The target is a Wzt C-terminal domain-containing protein from Nitrospirales: MSLRPSLQAIVVCDTIIEDRNTGKKSLVGIFTHLASKAFPCNYPSMSIYFCVTDAEGDYTFSLTLVHLDQNKQIAENTLPTITIKNRLQIVDYGITILHVQFQSPGRYDFRLFANNEFIGNKDFVVIQAKQPAQHSPNL

The starting binder is a 114-residue nanobody: DVQLQESGGGLVQAGGSLRLSCAASGSISSFYEVGWWRQAPGKEREFVARIISSGRIDLADSVKGRFTISIDSAENTLALQMNRLKPEDTAVYYCFAFKNTDYWGQGTQVTVSS

Co-folded model of the target and the binder:
């Protein structure tokens, strides 16, 4: 019986770099929105950093990306099952998804699950970018 | 297993009002998200309104200023107040909830006559 982890942090960024010598993680390109002139668009790399505590046992962490205004899952990733040895341990992980395609603008949500139980989320917005020097287009 | 049941649909003239209600078999406060979606004949189901657990309310642009979403904690129901209804609002309206997975009601028909 595995405890439900307590989510301490969740951050969306372009990439996660881990120092091989220290094990410390750097979050590169933290964003709250993405912009594109055209859809569908491809975003080359997206990463989720998350940090949990109050976990003890075996966990399969999974991440889904959902277009909230369409209720459509557009991506998912699952980490290999890991063992967290005691509930006082604070652990962090990164999940990377390459080549995410966005079909339309809107609000998107990364949803994090531990053993199929929702533990938290982080949303962001994808917007239609305007060209410079435009006069009142109706979008 | 969660069950959602809508009520309050019907026929109304343009400019009129309706109030939809959704009863849940479990506590509405236990869901991360609750909301309303609608589907007109021949169209895909579309988002109308949601409340997330933080209290943030999102509304579709087409209903802002006309529709209000709320939770009645005493009755354990989700409500959608629809004012200044237009024929374009004609659809089946579905109650929606998210906790670990999606739950959908059976839907209630709203018809707005011109």
């Amino acid at each position: 019986m595995s405890l439900r982890p307590s989510l301490q942090a969740i951050v969306v960024c372009d990439t996660i770099i881990e120092d091989r010598n220290t094990g410390k993680k750097s979050l590169v390109g933290i964003f709250t929105h993405l912009a594109s002139k055209a859809f569908p668009c491809n975003y080359p790399s997206m990463s989720i950093y998350f940090c949990v505590t109050d976990a003890e046992g075996d966990y399969t962490f999974s991440l889904t990306l959902v277009h909230l205004d369409q209720n459509k899952q557009i991506a998912e990733n699952t980490l290999p099952t890991i063992t967290i040895k005691n509930r006082l341990q604070i652990v962090d992980y990164g999940i990377t998804i390459l080549h995410v395609q966005f079909q339309s603008p809107g609000r998107y949500d990364f949803r994090l699950f531990a053993n199929n139980e929702f533990i938290g989320n982080k949303d962001f917005v994808v917007i239609q970018a305007k060209q410079p020097a435009q006069h009142s287009p109706n979008l | 297993d969660v069950q959602l049941q809508e009520s309050g649909g019907g026929l109304v003239q343009a400019g009129g009002s309706l109030r939809l209600s959704c009863a849940a078999s479990g506590s509405i406060s236990s869901f991360y998200e609750v909301g309303w979606w609608r589907q007109a004949p021949g169209k895909e189901r579309e988002f109308v309104a949601r409340i997330i657990s933080s209290g943030r309310i999102d509304l579709a642009d087409s209903v802002k200023g006309r529709f209000t979403i709320s939770i009645d904690s005493a009755e354990n129901t989700l409500a959608l107040q629809m004012n200044r209804l237009k024929p374009e609002d004609t659809a089946v309206y579905y109650c929606f909830a998210f906790k670990n997975t999606d739950y959908w009601g059976q839907g209630t028909q709203v018809t707005v006559s011109s």

The site spans the target's L68–D69–Q70 loop and neighbouring strands, which carry N71, R107, R111, F118, N121 and D123. Numbering runs sequentially along each chain, with no antibody scheme. Every structure and binding effect here is a model's prediction, and none is an experimental finding.

In the nanobody's CDR1, Y32 lies against target F118 and N121, and E33 forms a salt bridge with R111. Framework residues W37 and F47 rest on the target loop, which R50 of CDR2 also grips, while R56 pairs with target D123. From CDR3, F96 and D102 meet target N71, F98 covers R111, F113 and F118, and N100 reaches E117 and F118.

Each variant is built on, and compared with, the best design so far: the parent sequence.

## Variant 1: CDR2

What do I52M and S53K do to predicted affinity? They raise it, and both carry forward.

Neither position holds a steady contact with the target, before or after. Elsewhere, binder D58 gains a salt bridge with target R107, Y32 leaves N121 to hydrogen-bond with target R4, and F98 loses F113. The benefit may be indirect, perhaps from the loop settling differently.

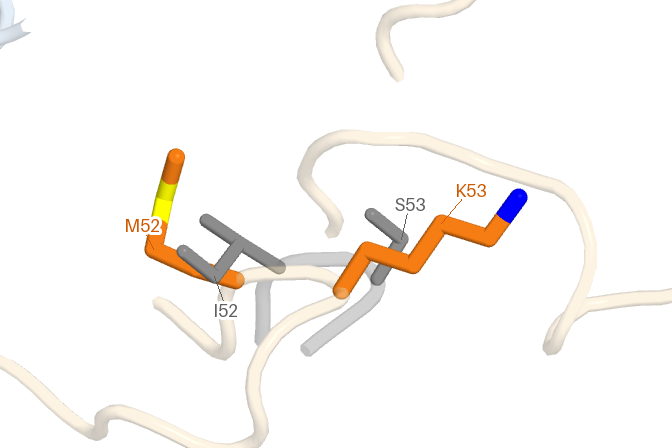
I52M and S53K, with old side chains gray and new ones orange; target residues, blue in these close-ups, are too distant to appear here. These views use one predicted model apiece and draw its polar contacts as dashes; only those that persist from model to model count as bonds in the text.

## Variant 2: CDR1 and CDR3

Do Y32R and N100S weaken the predicted interaction? Yes, greatly, so the parent sequence stays.

Y32 and N100 both engage target F118, one by packing and the other through a hydrogen bond to its backbone. With a flexible cation replacing the ring and a shorter side chain at 100, the model finds no convincing pose. Either swap, or the pairing, could be responsible.

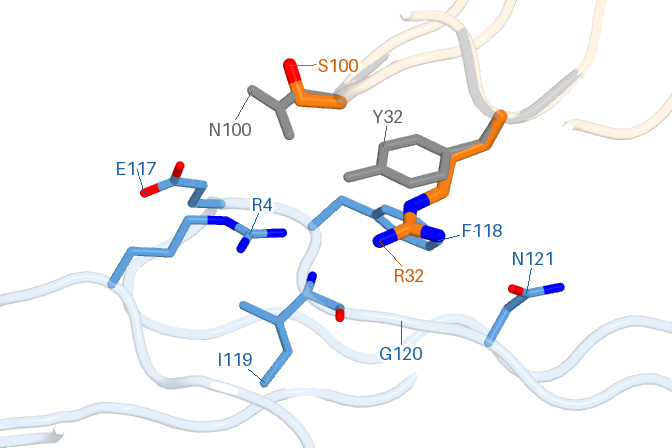
Y32R and N100S laid onto the parent's pose, near target R4, E117, F118 and N121.

## Variant 3: CDR1 and CDR3

What are E33P and F96G likely to do to binding? Probably diminish it, and neither is kept.

Proline gives up the salt bridge with target R111 and only grazes that residue and L68. Glycine loses F96's light touch on target N71. Binder M52 now meets L68, but the hydrogen bonds from Y32 to R4 and from R50 to the L68 backbone disappear. Both swaps also alter backbone flexibility, which may contribute.

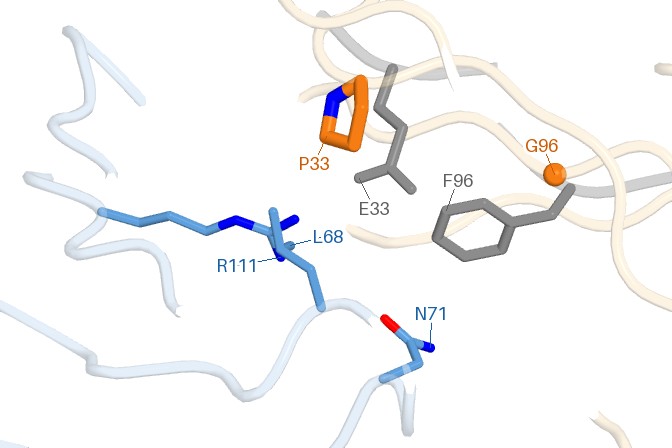
E33P and F96G beside target L68, N71 and R111.

## Variant 4: all three CDRs

Is binding lost with Y32M, R56E and D102T? Yes, it is predicted to decline steeply, and the swaps are dropped.

No reliable pose emerges. Methionine lacks the hydroxyl that bonds to target R4, and threonine may fall short of D102's partner, N71. Glutamate at 56 could suit target R107, but it faces a like charge in D123, formerly a salt-bridge partner.

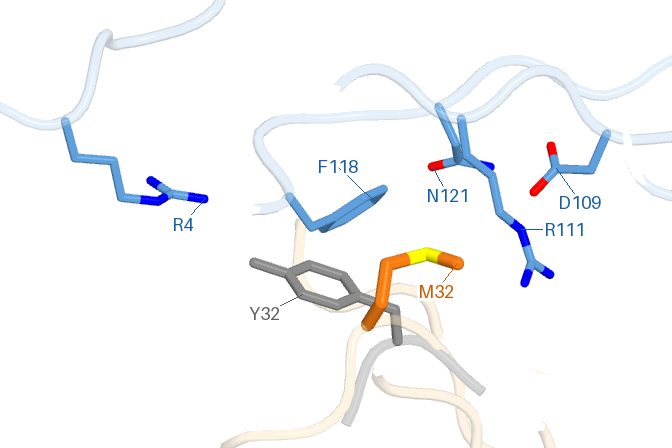
Y32M with target R4, R111, F118 and N121.

## Variant 5: CDR3

What do F98Y and N100Y do to predicted affinity? They lower it sharply, so the parent sequence stands.

F98 sits against target R111 and F118, where an added hydroxyl may lack room or a partner. Tyrosine at 100 puts a bulky ring where a small amide bonds to the target backbone. The model cannot place this variant with confidence, so crowding is only a guess.

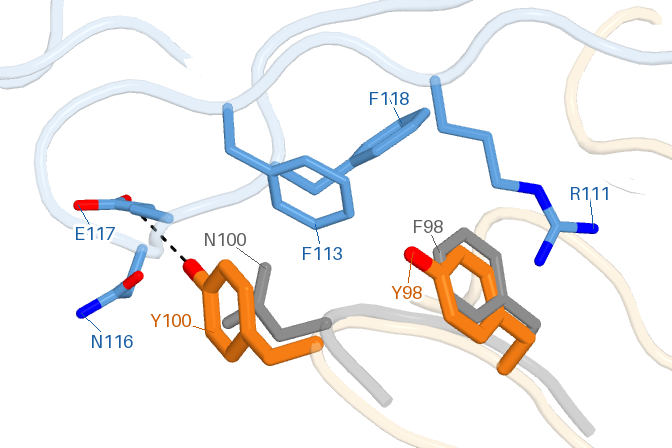
F98Y and N100Y among target R111, F113, E117 and F118.

## Variant 6: CDR3

Do N100R and D102E weaken the modelled interaction? Yes, severely, and both are discarded.

Arginine might seem a match for target E117, and glutamate keeps the charge of D102. Both are longer, though, and may overshoot the original hydrogen bonds to the F118 backbone and N71. The variant has no dependable pose.

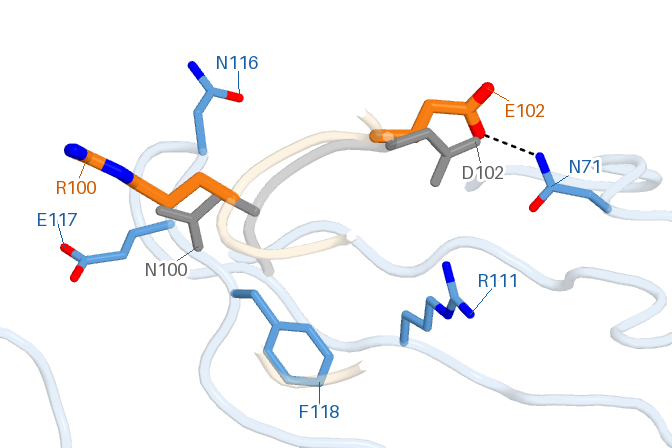
N100R and D102E near target N71, R111, E117 and F118.

## Variant 7: CDR1 and CDR3

What are Y32H and N100H likely to do to binding? Probably cut it substantially, leaving the parent sequence in place.

H32 still lies against target F118 but loses the hydrogen bond to R4. H100 merely brushes F113, N116 and F118, giving up both the backbone bond and the packing on E117. The histidines seem to offer little in return.

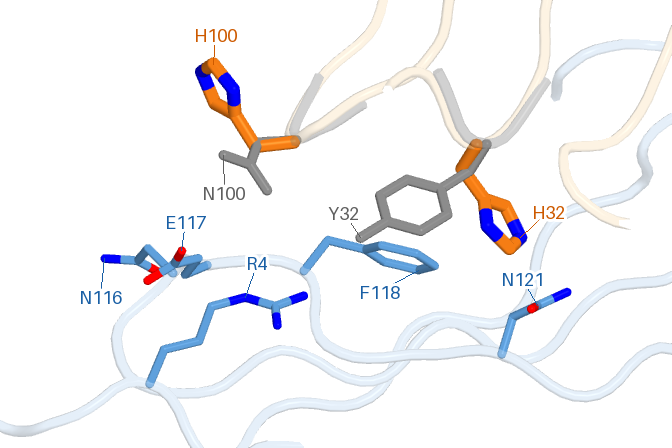
Y32H and N100H with target R4, N116, E117 and F118.

## Variant 8: CDR1 and CDR3

Is binding lost with S29L, K99S and N100F? Yes, the model predicts a large decline, and none is retained.

S29 has no stable target contact and K99 only skims F118, so suspicion falls on N100F, whose ring cannot replace the amide's hydrogen bond. With three swaps and no trustworthy pose, that remains an inference.

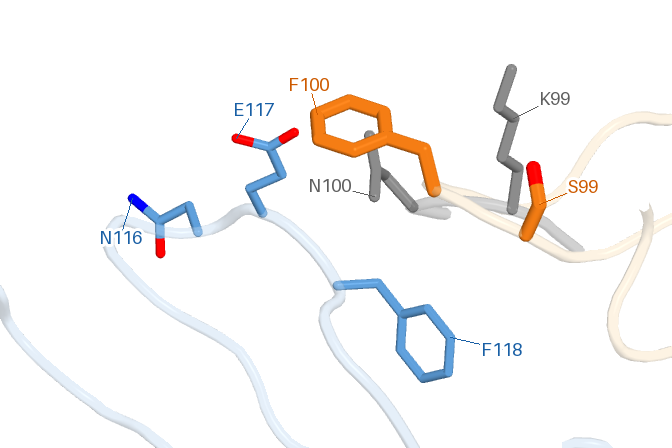
K99S and N100F beside target N116, E117 and F118.

## Variant 9: CDR2 and CDR3

What do R56T and N100S do to predicted affinity? They raise it, and this becomes the parent sequence.

R56 pairs with target D123 but also presses against R107, another positive charge. Threonine drops both the salt bridge and the repulsion, hardly touching R107. S100 only grazes target F118, so N100's backbone bond is evidently dispensable here.

Binder E33 and M52 now pack against target L68, although Y32 loses R4 and R50 sits near the like-charged R107. Smaller side chains may let the nanobody settle onto the loop.

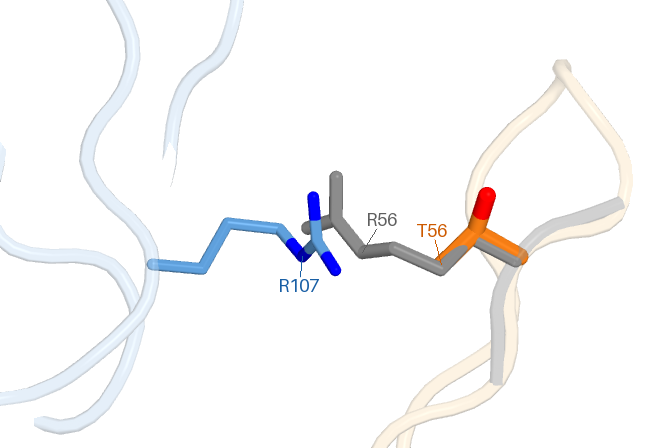
R56T beside target R107, with the old binder laid onto the new pose.

## Variant 10: CDR1 and CDR2

Do Y32R, E33I and T56S weaken the predicted interaction? No, it tightens, and all three join the parent sequence.

R32 keeps the contact with target F118, where a cation can suit an aromatic ring, and hydrogen-bonds to N121. I33 gives up the R111 salt bridge but offers target L68 a hydrophobic partner. S56, like threonine, scarcely reaches R107, and S100 now rests on F118.

Y32R and N100S, which fare badly in variant 2, now coexist, so their effect appears to depend on the surrounding sequence.

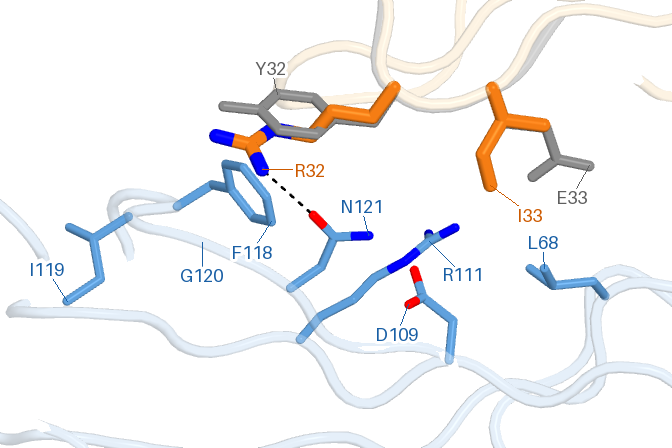
Y32R and E33I with target L68, R111, F118 and N121.

## Variant 11: CDR1 and CDR2

What are I33L and D58T likely to do to binding? Probably reduce it greatly, so neither is adopted.

Leucine still packs against target L68, but threonine loses D58's salt bridge and barely reaches R107. Binder R50 leaves L68, backbone bond included, and presses on R107 instead. D58 may be what makes those two arginines tolerable neighbours.

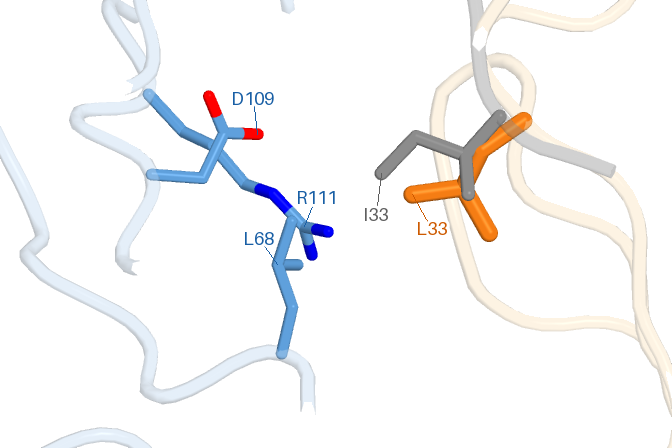
I33L near target L68, D109 and R111.

## Variant 12: CDR1 and CDR3

Is binding lost with R32Q, S100R and D102H? Yes, predicted binding falls steeply, and the swaps are set aside.

In the parent sequence, D102 both hydrogen-bonds to target N71 and forms a salt bridge with R111. Histidine removes that negative charge, glutamine removes the cation beside target F118, and arginine adds bulk at 100. No credible pose remains to separate these effects.

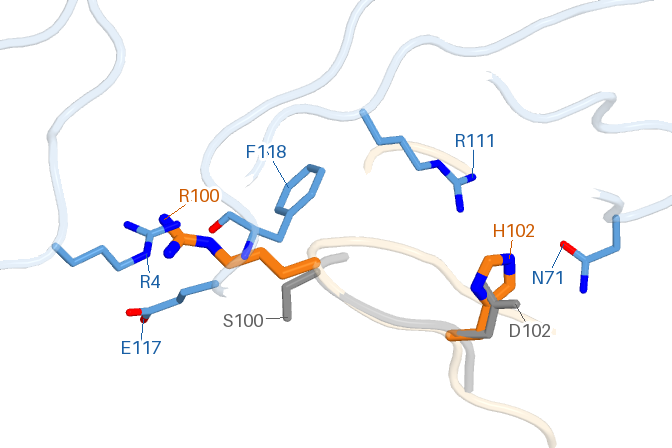
S100R and D102H laid onto the parent's pose, near target N71, R111, E117 and F118.

## Variant 13: CDR2

What do R50K, S56N and D58E do to predicted affinity? They lower it drastically, and the parent sequence holds.

The charges are unchanged, yet the model finds no settled pose. R50 engages both target D69 and the L68 backbone, which lysine's single amino group may not manage. Glutamate may misalign the salt bridge with target R107, and asparagine adds bulk nearby.

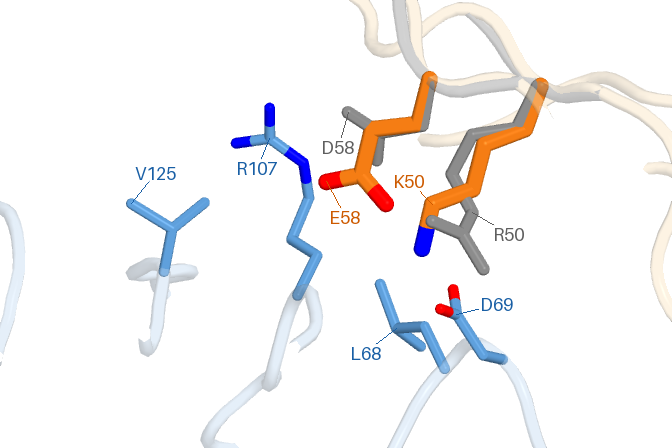
R50K and D58E laid onto the parent's pose, beside target L68, D69 and R107.

## Variant 14: CDR2

Do M52D and S56Q weaken the modelled interaction? Yes, by a wide margin, so both are dropped.

By now M52 nestles against target L68, R107 and D123. Aspartate puts a short, charged group beside a leucine and another acid, while glutamine lengthens the side chain near R107. Losing methionine's packing plausibly matters, though the pose is too uncertain to tell.

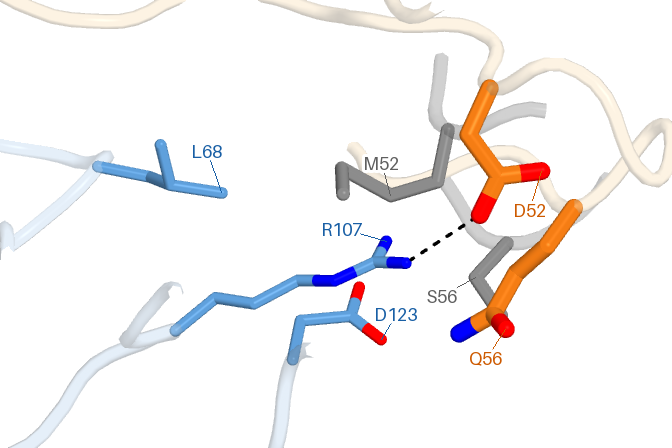
M52D and S56Q among target L68, R107 and D123.

## Variant 15: CDR2 and CDR3

What are R50N, S56N and D102N likely to do to binding? Probably diminish it severely, and none carries forward.

Neutral amides cannot form R50's salt bridge with target D69 or D102's with R111, and asparagine at 56 is bulkier than serine. Losing charge pairs from two CDRs may explain why the model cannot seat the nanobody convincingly.

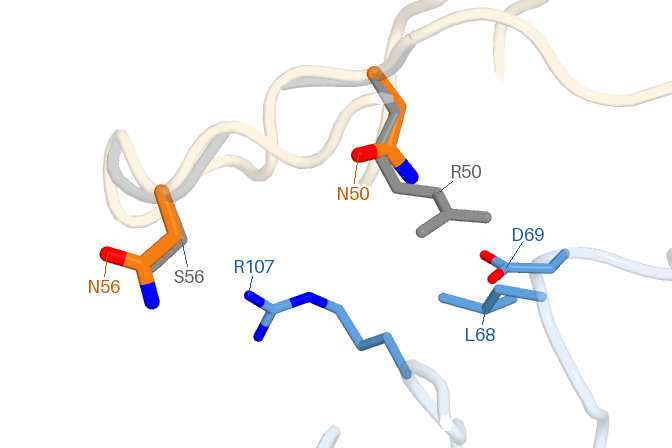
R50N and S56N laid onto the parent's pose, near target L68, D69 and R107.

## Variant 16: CDR1 and CDR3

Is binding lost with I33L and F98I? Yes, a large drop is predicted, and the parent sequence is kept.

Both positions stay hydrophobic, but no reliable pose results. Branched isoleucine is probably a poor substitute for F98's flat ring against target R111 and F118. Leucine reaches target L68 in variant 11, but that design also declines, so I33L may share the blame.

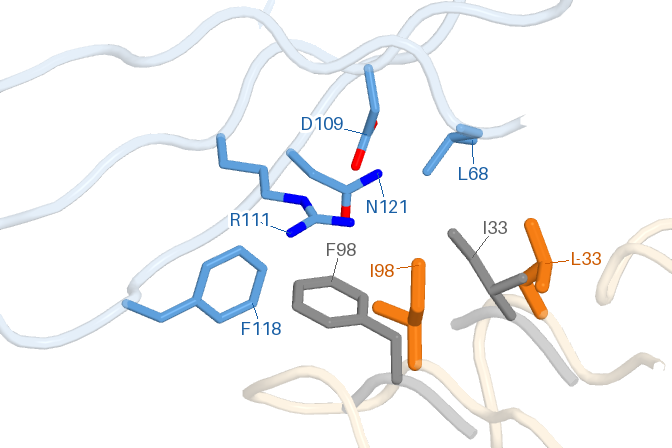
I33L and F98I with target L68, R111 and F118.

## Variant 17: CDR1 and CDR3

What do I33Y and F98Q do to predicted affinity? They lower it greatly, and neither is kept.

Y33 maintains contact with target L68, and binder R32 adds packing against N121. Q98, however, loses target F118 and only brushes R111, which again points to the value of phenylalanine here.

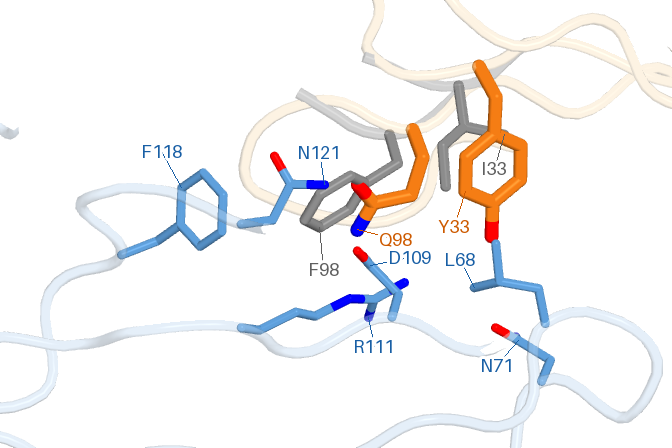
I33Y and F98Q beside target L68, N71, R111 and F118.

## What this target wants

The best design overall is variant 10: DVQLQESGGGLVQAGGSLRLSCAASGSISSFRIVGWWRQAPGKEREFVARIMKSGSIDLADSVKGRFTISIDSAENTLALQMNRLKPEDTAVYYCFAFKSTDYWGQGTQVTVSS

It differs from the start by Y32R, E33I, I52M, S53K, R56S and N100S. Its predicted binding is far better, and its interface is modelled with confidence.

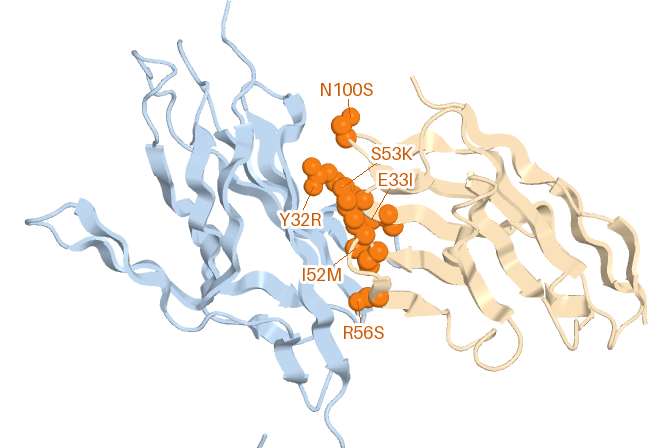
The final complex, with the target pale blue, the binder pale orange and side chains that differ from the start as orange spheres.

Every variant combines swaps, so preferences at single positions are inferences. Around the target loop, the predictions favor hydrophobic I33 and M52 against L68, with R50 holding D69 and the L68 backbone. Aromatic W37 and F47 also cover this loop, though neither is ever varied.

On the strands, they favor short acids facing the target's arginines: D58 for R107, and D102 for R111 and N71. Target F118 is best served by F98's ring, a small serine at 100 and, in this background, R32, which also bonds to N121. Position 56 does best with a small, neutral side chain beside target R107.

The predictions argue against bulk at binder position 100, replacing F98, putting an acid at 52 and neutralizing 50, 58 or 102. Even variants that keep those charges with different side chains fare poorly, suggesting that this site needs the right reach and shape as well as the right charge.